Client: Here is the sequence of the target, a bacterial ribosomal protein S18-alanine N-acetyltransferase: MRKPAPRLAEGFRARFRTWELQAEPYGPEHLPAVLALEDACFAAPWSEQLLREEAQPRSHAWNLVVRVDGAVRAFLFNWVVLDEMHLLNFAVDPPLQGRGIGGFLMDWMLAEAARNGYRRVSLEVRASNESAIALYTSRGFRRVFVRKGYYTDNDEDALIMVCDLEAPDAR

And here is the starting nanobody: EVQLVESGGGLVQAGGSLRLSCVASGIDLSKGINAWYRQPPGNERDWVATIIGLFTYYADSVKGRFTVSRDNAKNTLYLQMNSLEPEDTATYYCWDNRANIWGQGTLVTVSS

The predicted pose of the binder on its target:
């Protein structure tokens, strides 16, 4: 018997502090904004080709862009397999960083995953990215492994981090 | 050493209310996902409620009757249980996803 795919939300609308947040599915129309965010946030951004490919519908992808007061200022890209989720790429526009938006979005994503029966979320992060590691740690992620030389631009190690959404052996 | 200590259980009549507490030491609950589980007599441990940041969610059997909350200053997780039913009789345990341990639990008995 095939397990039905969990139905993840296609977005949300919420007020957080002084901001109106609106999440919606990532599509081709968002590519210019996502490219700008990638370039602003990462030393080795995803290529335009990869971002264009992720803008196409895929059964394993859960990719959202987030508008902050109407403008795309963040995104969360995930792949899902069975009851596991992998956060591939997560960005908040630098002027909005350090204001709690990243934590809110992370908590929302984790809650949506848990509500839909996902058991855990995993990710890779540069060992040198202290602010991202602190954010993930503050949201229940723990490091489980180090993948040496994972980032090819500078041979930097990746920390593999996992957030368990349910206790083992519980129903 | 990380410890989770549940308390607040007891005997209560059906329709009554109880508030359970879970005090953590050696770990900061605000930096994790926290949940309540319960083990009815002779049965497996069942999920009850979870809090992730500002978000909460509940098992269908308790939705609308139970509320999970957290006081970060006291490093304490709470479960407010209203409209209790005999089927809510269980030992209640708290859980933190980073420590991945259980306390001794607190017994709740709901009489008809």
């Amino acid at each position: 018997m095939r397990k039905p795919a969990p139905r993840l939300a296609e977005g949300f609308r919420a007020r957080f502090r002084t901001w109106e947040l609106q999440a919606e599915p990532y599509g081709p129309e968002h590519l210019p904004a996502v490219l700008a965010l990638e370039d602003a946030c990462f030393a080795a951004p995803w290529s335009e080709q990869l971002l264009r490919e992720e803008a196409q519908p895929r059964s394993h992808a859960w990719n959202l862009v987030v508008r902050v007061d109407g403008a795309v200022r963040a995104f969360l890209f995930n792949w899902v397999v069975l009851d596991e989720m992998h956060l591939l790429n997560f960005a908040v526009d630098p002027p909005l960083q350090g204001r709690g938006i990243g934590g809110f979005l992370m908590d929302w994503m984790l809650a949506e995953a848990a509500r839909n029966g996902y058991r855990r979320v995993s990710l890779e992060v540069r060992a040198s990215n202290e602010s991202a590691i602190a954010l993930y740690t503050s949201r229940g992620f723990r490091r489980v492994f180090v993948r040496k030389g994972y980032y090819t631009d500078n041979d930097e190690d990746a920390l593999i981090m996992v957030c368990d959404l349910e206790a083992p052996d519980a129903r | 050493e990380v410890q989770l200590v549940e308390s607040g259980g007891g005997l209560v009549q059906a329709g009554g209310s109880l508030r359970l507490s879970c005090v953590a030491s050696g770990i900061d609950l605000s930096k994790g996902i926290n949940a309540w589980y319960r083990q009815p007599p002779g049965n497996e441990r069942d999920w009850v409620a979870t809090i992730i940041g500002l978000f909460t969610y509940y098992a269908d059997s308790v939705k609308g009757r139970f509320t999970v909350s957290r006081d970060n200053a006291k490093n304490t997780l709470y479960l407010q249980m209203n409209s209790l039913e005999p089927e809510d009789t269980a030992t209640y345990y708290c859980w933190d996803n980073r420590a991945n341990i259980w306390g001794q639990g607190t017994l709740v008995t709901v009489s008809s």

Where do they meet?

Consultant: Every structure and outcome I describe is a computed prediction, with no assay behind it. The site spans the target's helical stretch from Phe104 to Arg115, the helix end around Ser138 to Gly140, and the strand and tail from Cys163 onward. The binder's CDR2 faces the first region, while CDR1, CDR3 and some framework residues cover the others. Numbering runs sequentially along each chain.

Client: Would Ile33 to Leu with Arg98 to Lys hurt the binder's grip?

Consultant: No, the predicted grip improves, and this becomes the working design. In CDR1, Leu33 keeps the target's Leu165 but leaves Cys163; in CDR3, Lys98 still rests on the target's Gly140. New hydrogen bonds join binder Gly32 and Asn97 to the backbone of target Ser138 and Arg139. The loops may settle better, though neither mutation can be credited alone.

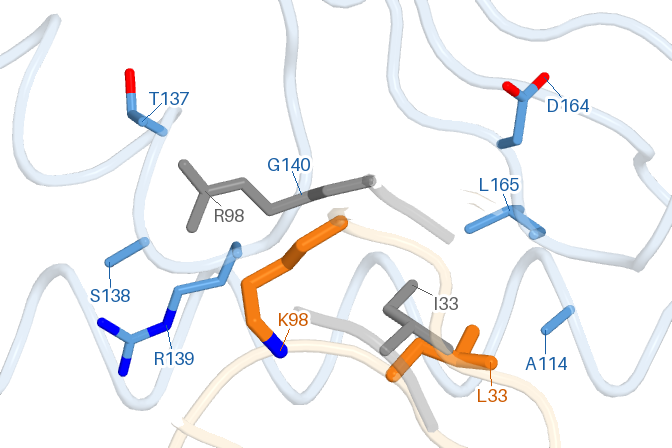
Ile33 to Leu and Arg98 to Lys near target Gly140 and Leu165, with old side chains gray, new ones orange and target residues blue. Dashes in these pictures mark polar contacts in a single prediction; the discussion ignores those that don't recur across predictions.

Client: Is binding preserved with Tyr57 to Leu?

Consultant: Preserved and improved in the prediction, so Leu57 joins the working design. This CDR2 residue keeps tyrosine's contacts with the target's Ala114 and Arg115 and adds Ala111. A compact, greasy side chain probably fits those small alanines better than a broad ring.

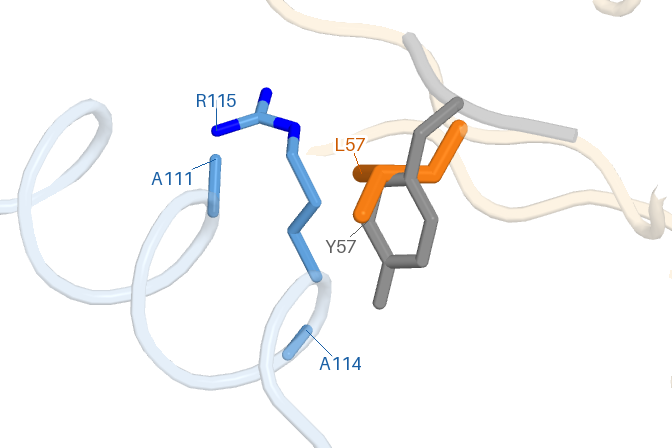
Tyr57 to Leu beside target Ala111, Ala114 and Arg115.

Client: Were the binder to carry Lys31 to Arg and Leu57 to Tyr, how would it fare?

Consultant: Likely far worse than the working design. Arg31, like lysine, lies against the target's Ser138 and similarly charged Arg139. Tyr57 gives up target Ala111, undoing the previous gain, although arginine may share the blame.

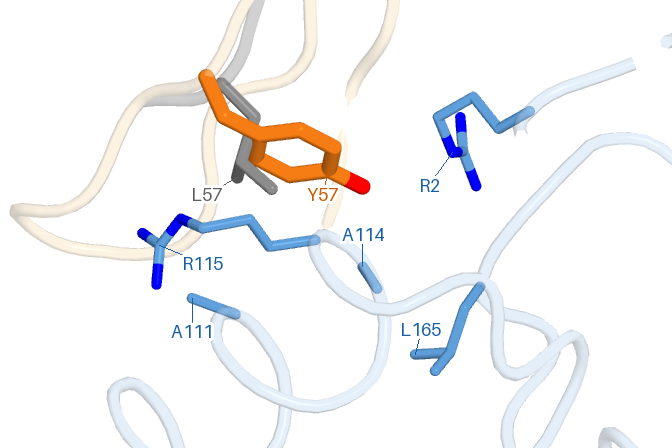
Leu57 to Tyr beside target Ala111, Ala114 and Arg115.

Client: What are Leu29 to Ser and Leu54 to Glu likely to do to binding?

Consultant: Likely enhance it, and both enter the working design. Position 29 in CDR1 has no lasting target contact either way, and Glu54 in CDR2 leans on the target's Phe104 as leucine does. Binder Trp95 gains target Pro168, but the contacts offer no clear explanation.

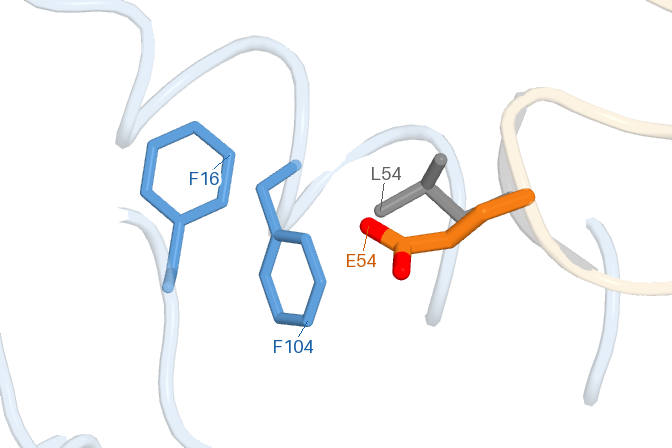
Leu54 to Glu near target Phe16 and Phe104.

Client: Tell me plainly whether Glu54 to Phe with Trp95 to Val helps or harms.

Consultant: It harms predicted binding badly, leaving no reliable pose. In the working design, Glu54 touches the target's Phe104, and Trp95 in CDR3 spreads across its Asp164, Glu166, Ala167 and Pro168. Valine probably cannot cover that stretch, though Phe54 could also contribute.

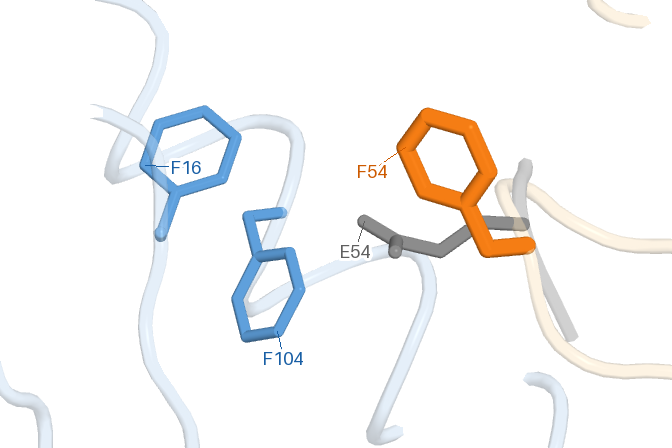
Glu54 to Phe, laid onto the earlier design's pose, near target Phe16 and Phe104.

Client: Would Phe55 to Val with Trp95 to Phe compromise the hold?

Consultant: Yes, likely severely; the binder has no convincing placement. Phe55 in CDR2 normally nestles among the target's Phe104, Asp107, Trp108 and Ala111. Shrinking it and Trp95 together presumably strips nonpolar surface from two separate patches.

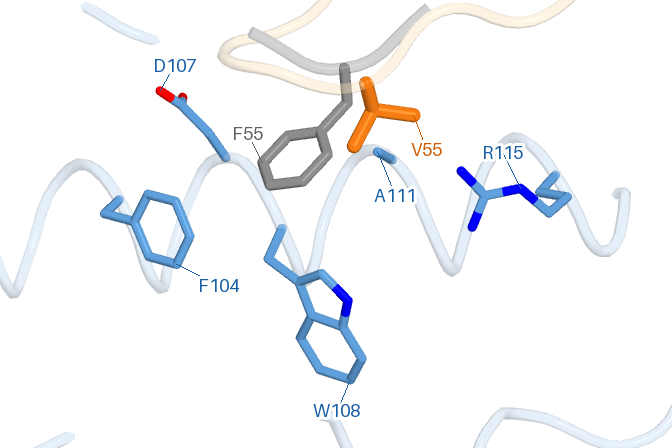
Phe55 to Val, laid onto the earlier design's pose, among target Phe104, Asp107, Trp108 and Ala111.

Client: Would Gly53 to Tyr with Asn97 to Gln hurt the grip?

Consultant: Yes, predicted binding weakens sharply. Tyr53 in CDR2 presses on the target's Asp107, which glycine only grazes. The longer Gln97 keeps the hydrogen bond to target Asp164's backbone but trades Arg139 for Gly140. The binder shifts and CDR1 lets go of target Ser138, suggesting little room for added bulk.

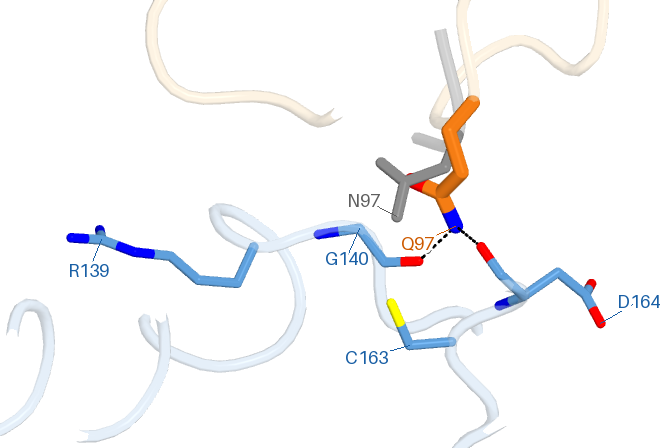
Asn97 to Gln beside target Arg139, Gly140 and Asp164.

Client: Is binding preserved with Gly53 to Ala and Asn97 to Thr?

Consultant: No, it is predicted to drop. Ala53 meets the target's Asp107, and binder Glu54 loses target Phe104. Thr97 bonds to the target backbone at Asp164 but not Arg139, so it may be too short to bridge them.

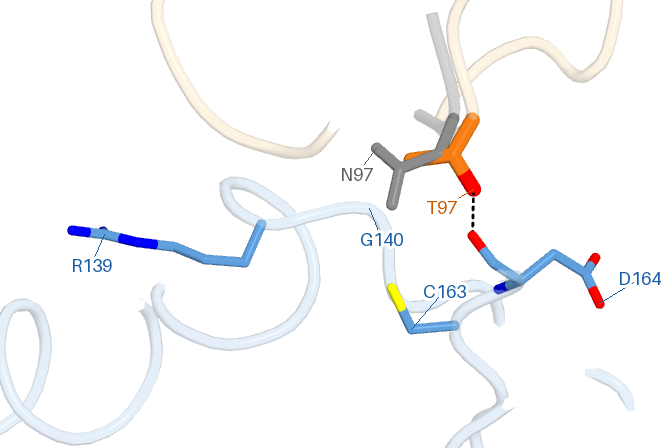
Asn97 to Thr beside target Arg139 and Asp164.

Client: Were the binder to carry Ile52 to Val, how would it fare?

Consultant: Likely on par with the working design, which keeps isoleucine. Either side chain at this CDR2 position touches the target's Asp107, Leu110 and Ala111, so the extra methyl group seems dispensable.

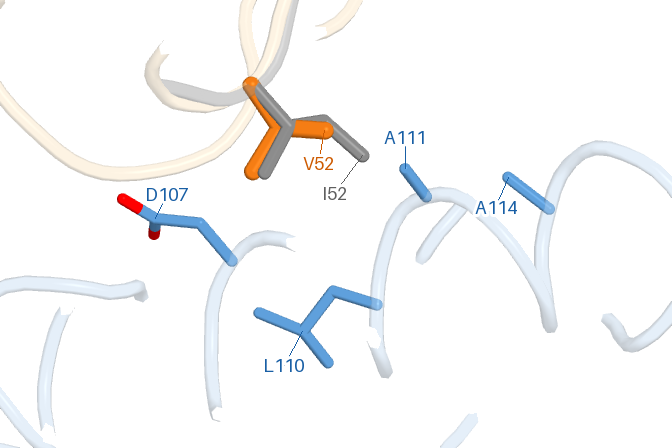
Ile52 to Val beside target Asp107, Leu110 and Ala111.

Client: What are Leu33 to Tyr and Asn97 to Asp likely to do?

Consultant: Likely diminish binding greatly, with no dependable pose. Tyrosine may crowd the target's Leu165, where leucine sits. Aspartate matches asparagine's size, but its side chain cannot donate hydrogen bonds to backbone carbonyls, a plausible role for Asn97.

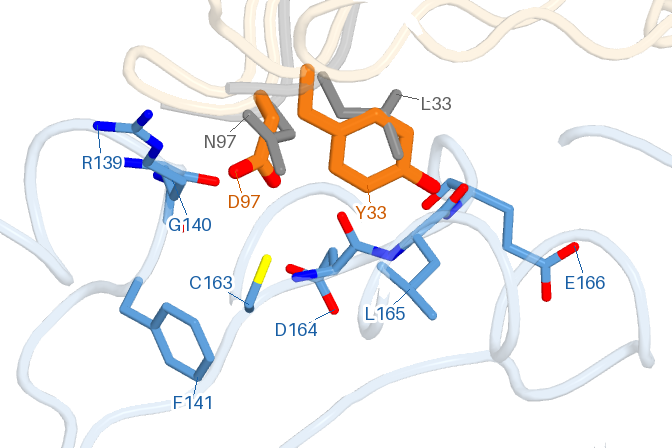
Leu33 to Tyr and Asn97 to Asp, laid onto the earlier design's pose, near target Arg139, Asp164 and Leu165.

Client: Plainly, does Leu57 to Val with Trp95 to Ile help or harm?

Consultant: It harms heavily in the model, and no trustworthy pose emerges. Valine may fall short of the target's Ala114 and Arg115, while isoleucine lacks tryptophan's broad face for the Asp164 to Pro168 stretch.

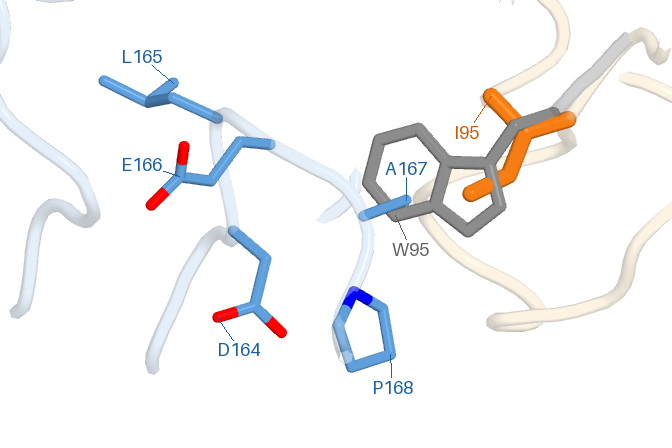
Trp95 to Ile, laid onto the earlier design's pose, along target Asp164 to Pro168.

Client: Would Ile52 to Val with Asn97 to Leu compromise the hold?

Consultant: Yes, likely by a wide margin. Val52 keeps its contacts and is neutral alone, which points to Leu97. It touches the target's Gly140, Cys163 and Leu165 but forfeits asparagine's hydrogen bonds. Binder Gly32 and Tyr37 also lose their bonds to the target backbone. Nonpolar contact appears a poor substitute here.

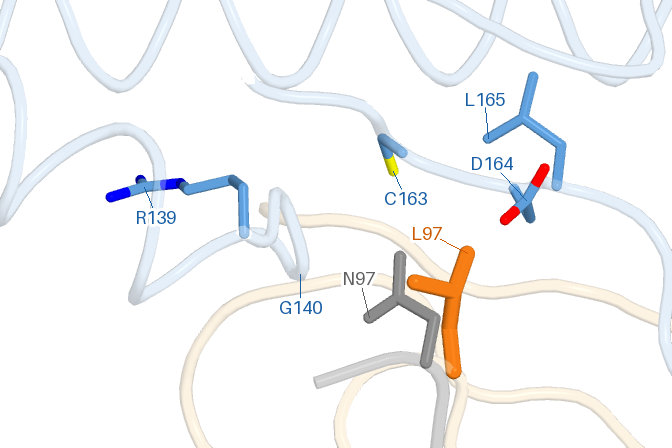
Asn97 to Leu among target Gly140, Cys163 and Leu165.

Client: Would Leu33 to Ile with Gly53 to Arg hurt the grip?

Consultant: Yes, the modelled grip is much weaker. Ile33 only brushes the target's Leu165. Arg53 forms a salt bridge with target Asp107 but approaches the positive Arg139. The binder moves, and its Gly32 bond to target Ser138 breaks.

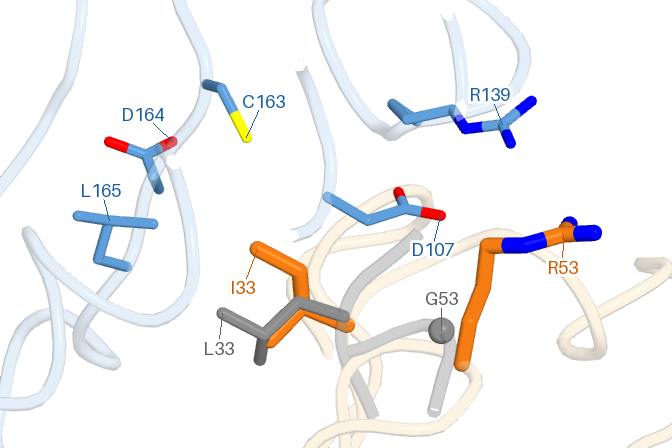
Gly53 to Arg and Leu33 to Ile near target Asp107, Arg139 and Leu165.

Client: Is binding preserved with Lys31 to Glu and Gly53 to Arg?

Consultant: No, it is expected to fall steeply. Glu31 removes lysine's repulsion with the target's Arg139, but also its contact. Arg53 again pairs with target Asp107 while nearing Arg139, and binder Asn97 loses its bond to that arginine's backbone. The salt bridge apparently cannot offset the disturbance.

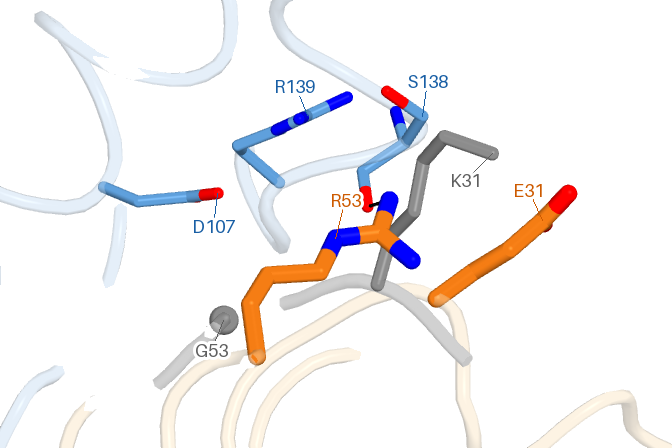
Gly53 to Arg and Lys31 to Glu near target Asp107, Ser138 and Arg139.

Client: Were the binder to carry Phe55 to Ala and Leu57 to Val, how would it fare?

Consultant: Likely far worse, with no credible pose. Both side chains normally lie along the target's helix between Phe104 and Arg115, and shortening them probably leaves that face poorly covered.

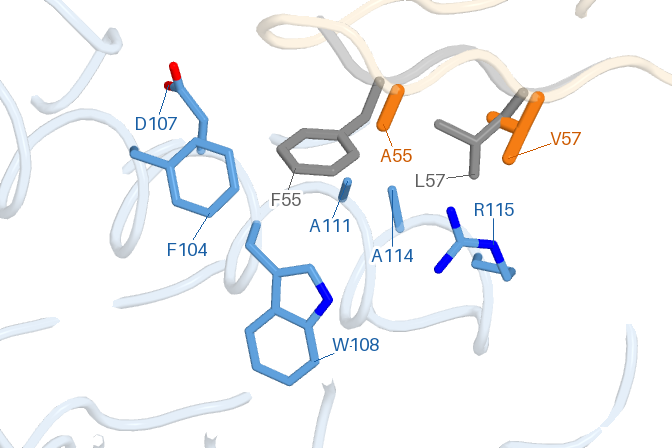
Phe55 to Ala and Leu57 to Val, laid onto the earlier design's pose, near target Phe104, Trp108 and Arg115.

Client: What are Phe55 to Leu and Leu57 to Pro likely to do?

Consultant: Likely diminish binding substantially. Leu55 keeps the target's Trp108 but no longer reaches Phe104, and Pro57 exchanges target Ala114 for Ala111. The loss may reflect the missing aromatic ring, proline's constraint on the backbone, or both.

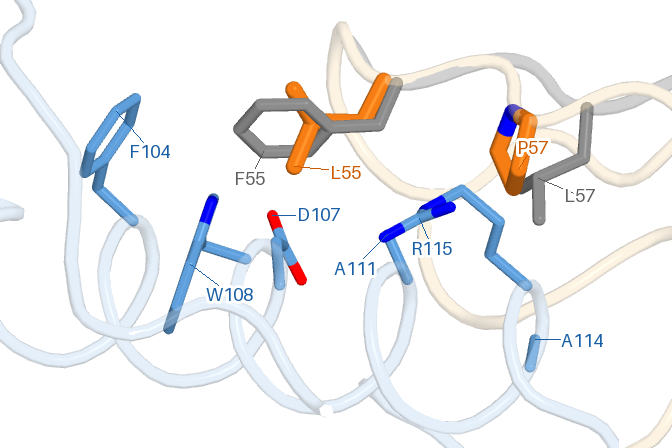
Phe55 to Leu and Leu57 to Pro near target Phe104, Trp108, Ala111 and Ala114.

Client: Tell me plainly whether Gly32 to Gln with Ile52 to Lys helps or harms.

Consultant: It harms predicted binding severely, and the placement becomes uncertain. Lysine would bring a charge to the target's nonpolar Leu110 and Ala111, while glutamine might distort the backbone that Gly32 uses to bond with target Ser138.

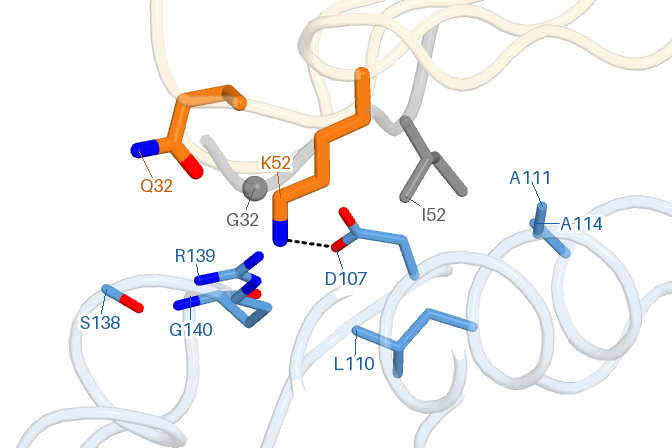
Ile52 to Lys and Gly32 to Gln, laid onto the earlier design's pose, near target Leu110, Ala111 and Ser138.

Client: Would Thr56 to Gly compromise the hold?

Consultant: Yes, it likely weakens it. Neither residue stays in touch with the target, though binder Arg45 loses a backbone bond to target Arg171. Glycine might loosen CDR2 between Phe55 and Leu57, but the contacts leave the cause open.

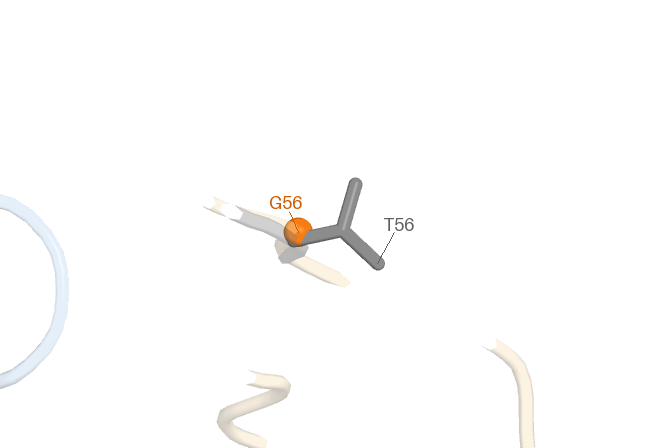
Thr56 to Gly, with no target residue close enough to be drawn.

Client: Which design comes out best overall?

Consultant: The working design from step four, carrying Leu29 to Ser, Ile33 to Leu, Leu54 to Glu, Tyr57 to Leu and Arg98 to Lys. It is predicted to bind far better than the start, with a confidently modelled interface.

Its sequence is: EVQLVESGGGLVQAGGSLRLSCVASGIDSSKGLNAWYRQPPGNERDWVATIIGEFTLYADSVKGRFTVSRDNAKNTLYLQMNSLEPEDTATYYCWDNKANIWGQGTLVTVSS

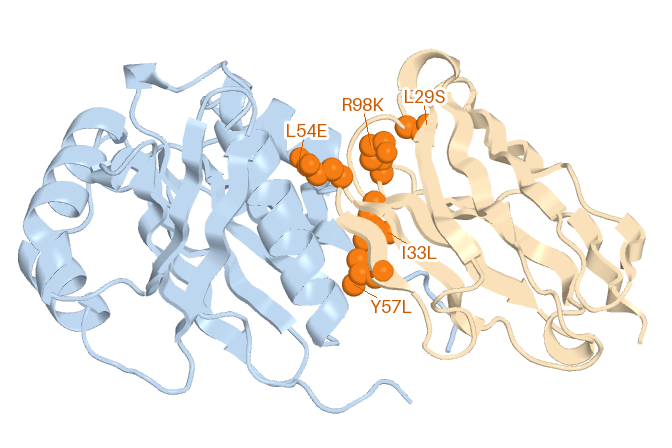
The whole final complex, target pale blue and binder pale orange, with side chains that differ from the start as orange spheres.

Client: So what does this target want from a binder?

Consultant: Along the target's helix, the predictions favor nonpolar side chains from the binder: isoleucine or valine at 52, phenylalanine at 55 and leucine at 57. Against the target's tail they favor the broad Trp95, with Leu33 beside target Leu165. The binder's framework adds Tyr37 and Trp102 at target Ala167, and a salt bridge from Asp46 to target Arg171.

The favored polar contacts largely involve the target's backbone, with binder Asn97 bridging Arg139 and Asp164, and Gly32 meeting Ser138. The predictions also favor keeping the binder's Gly53 and Thr56.

They argue against shrinking Phe55 or Trp95, replacing Asn97, putting a charge at 52, or enlarging 53, even for a salt bridge. Most of that evidence comes from paired mutations, so each individual preference remains an inference.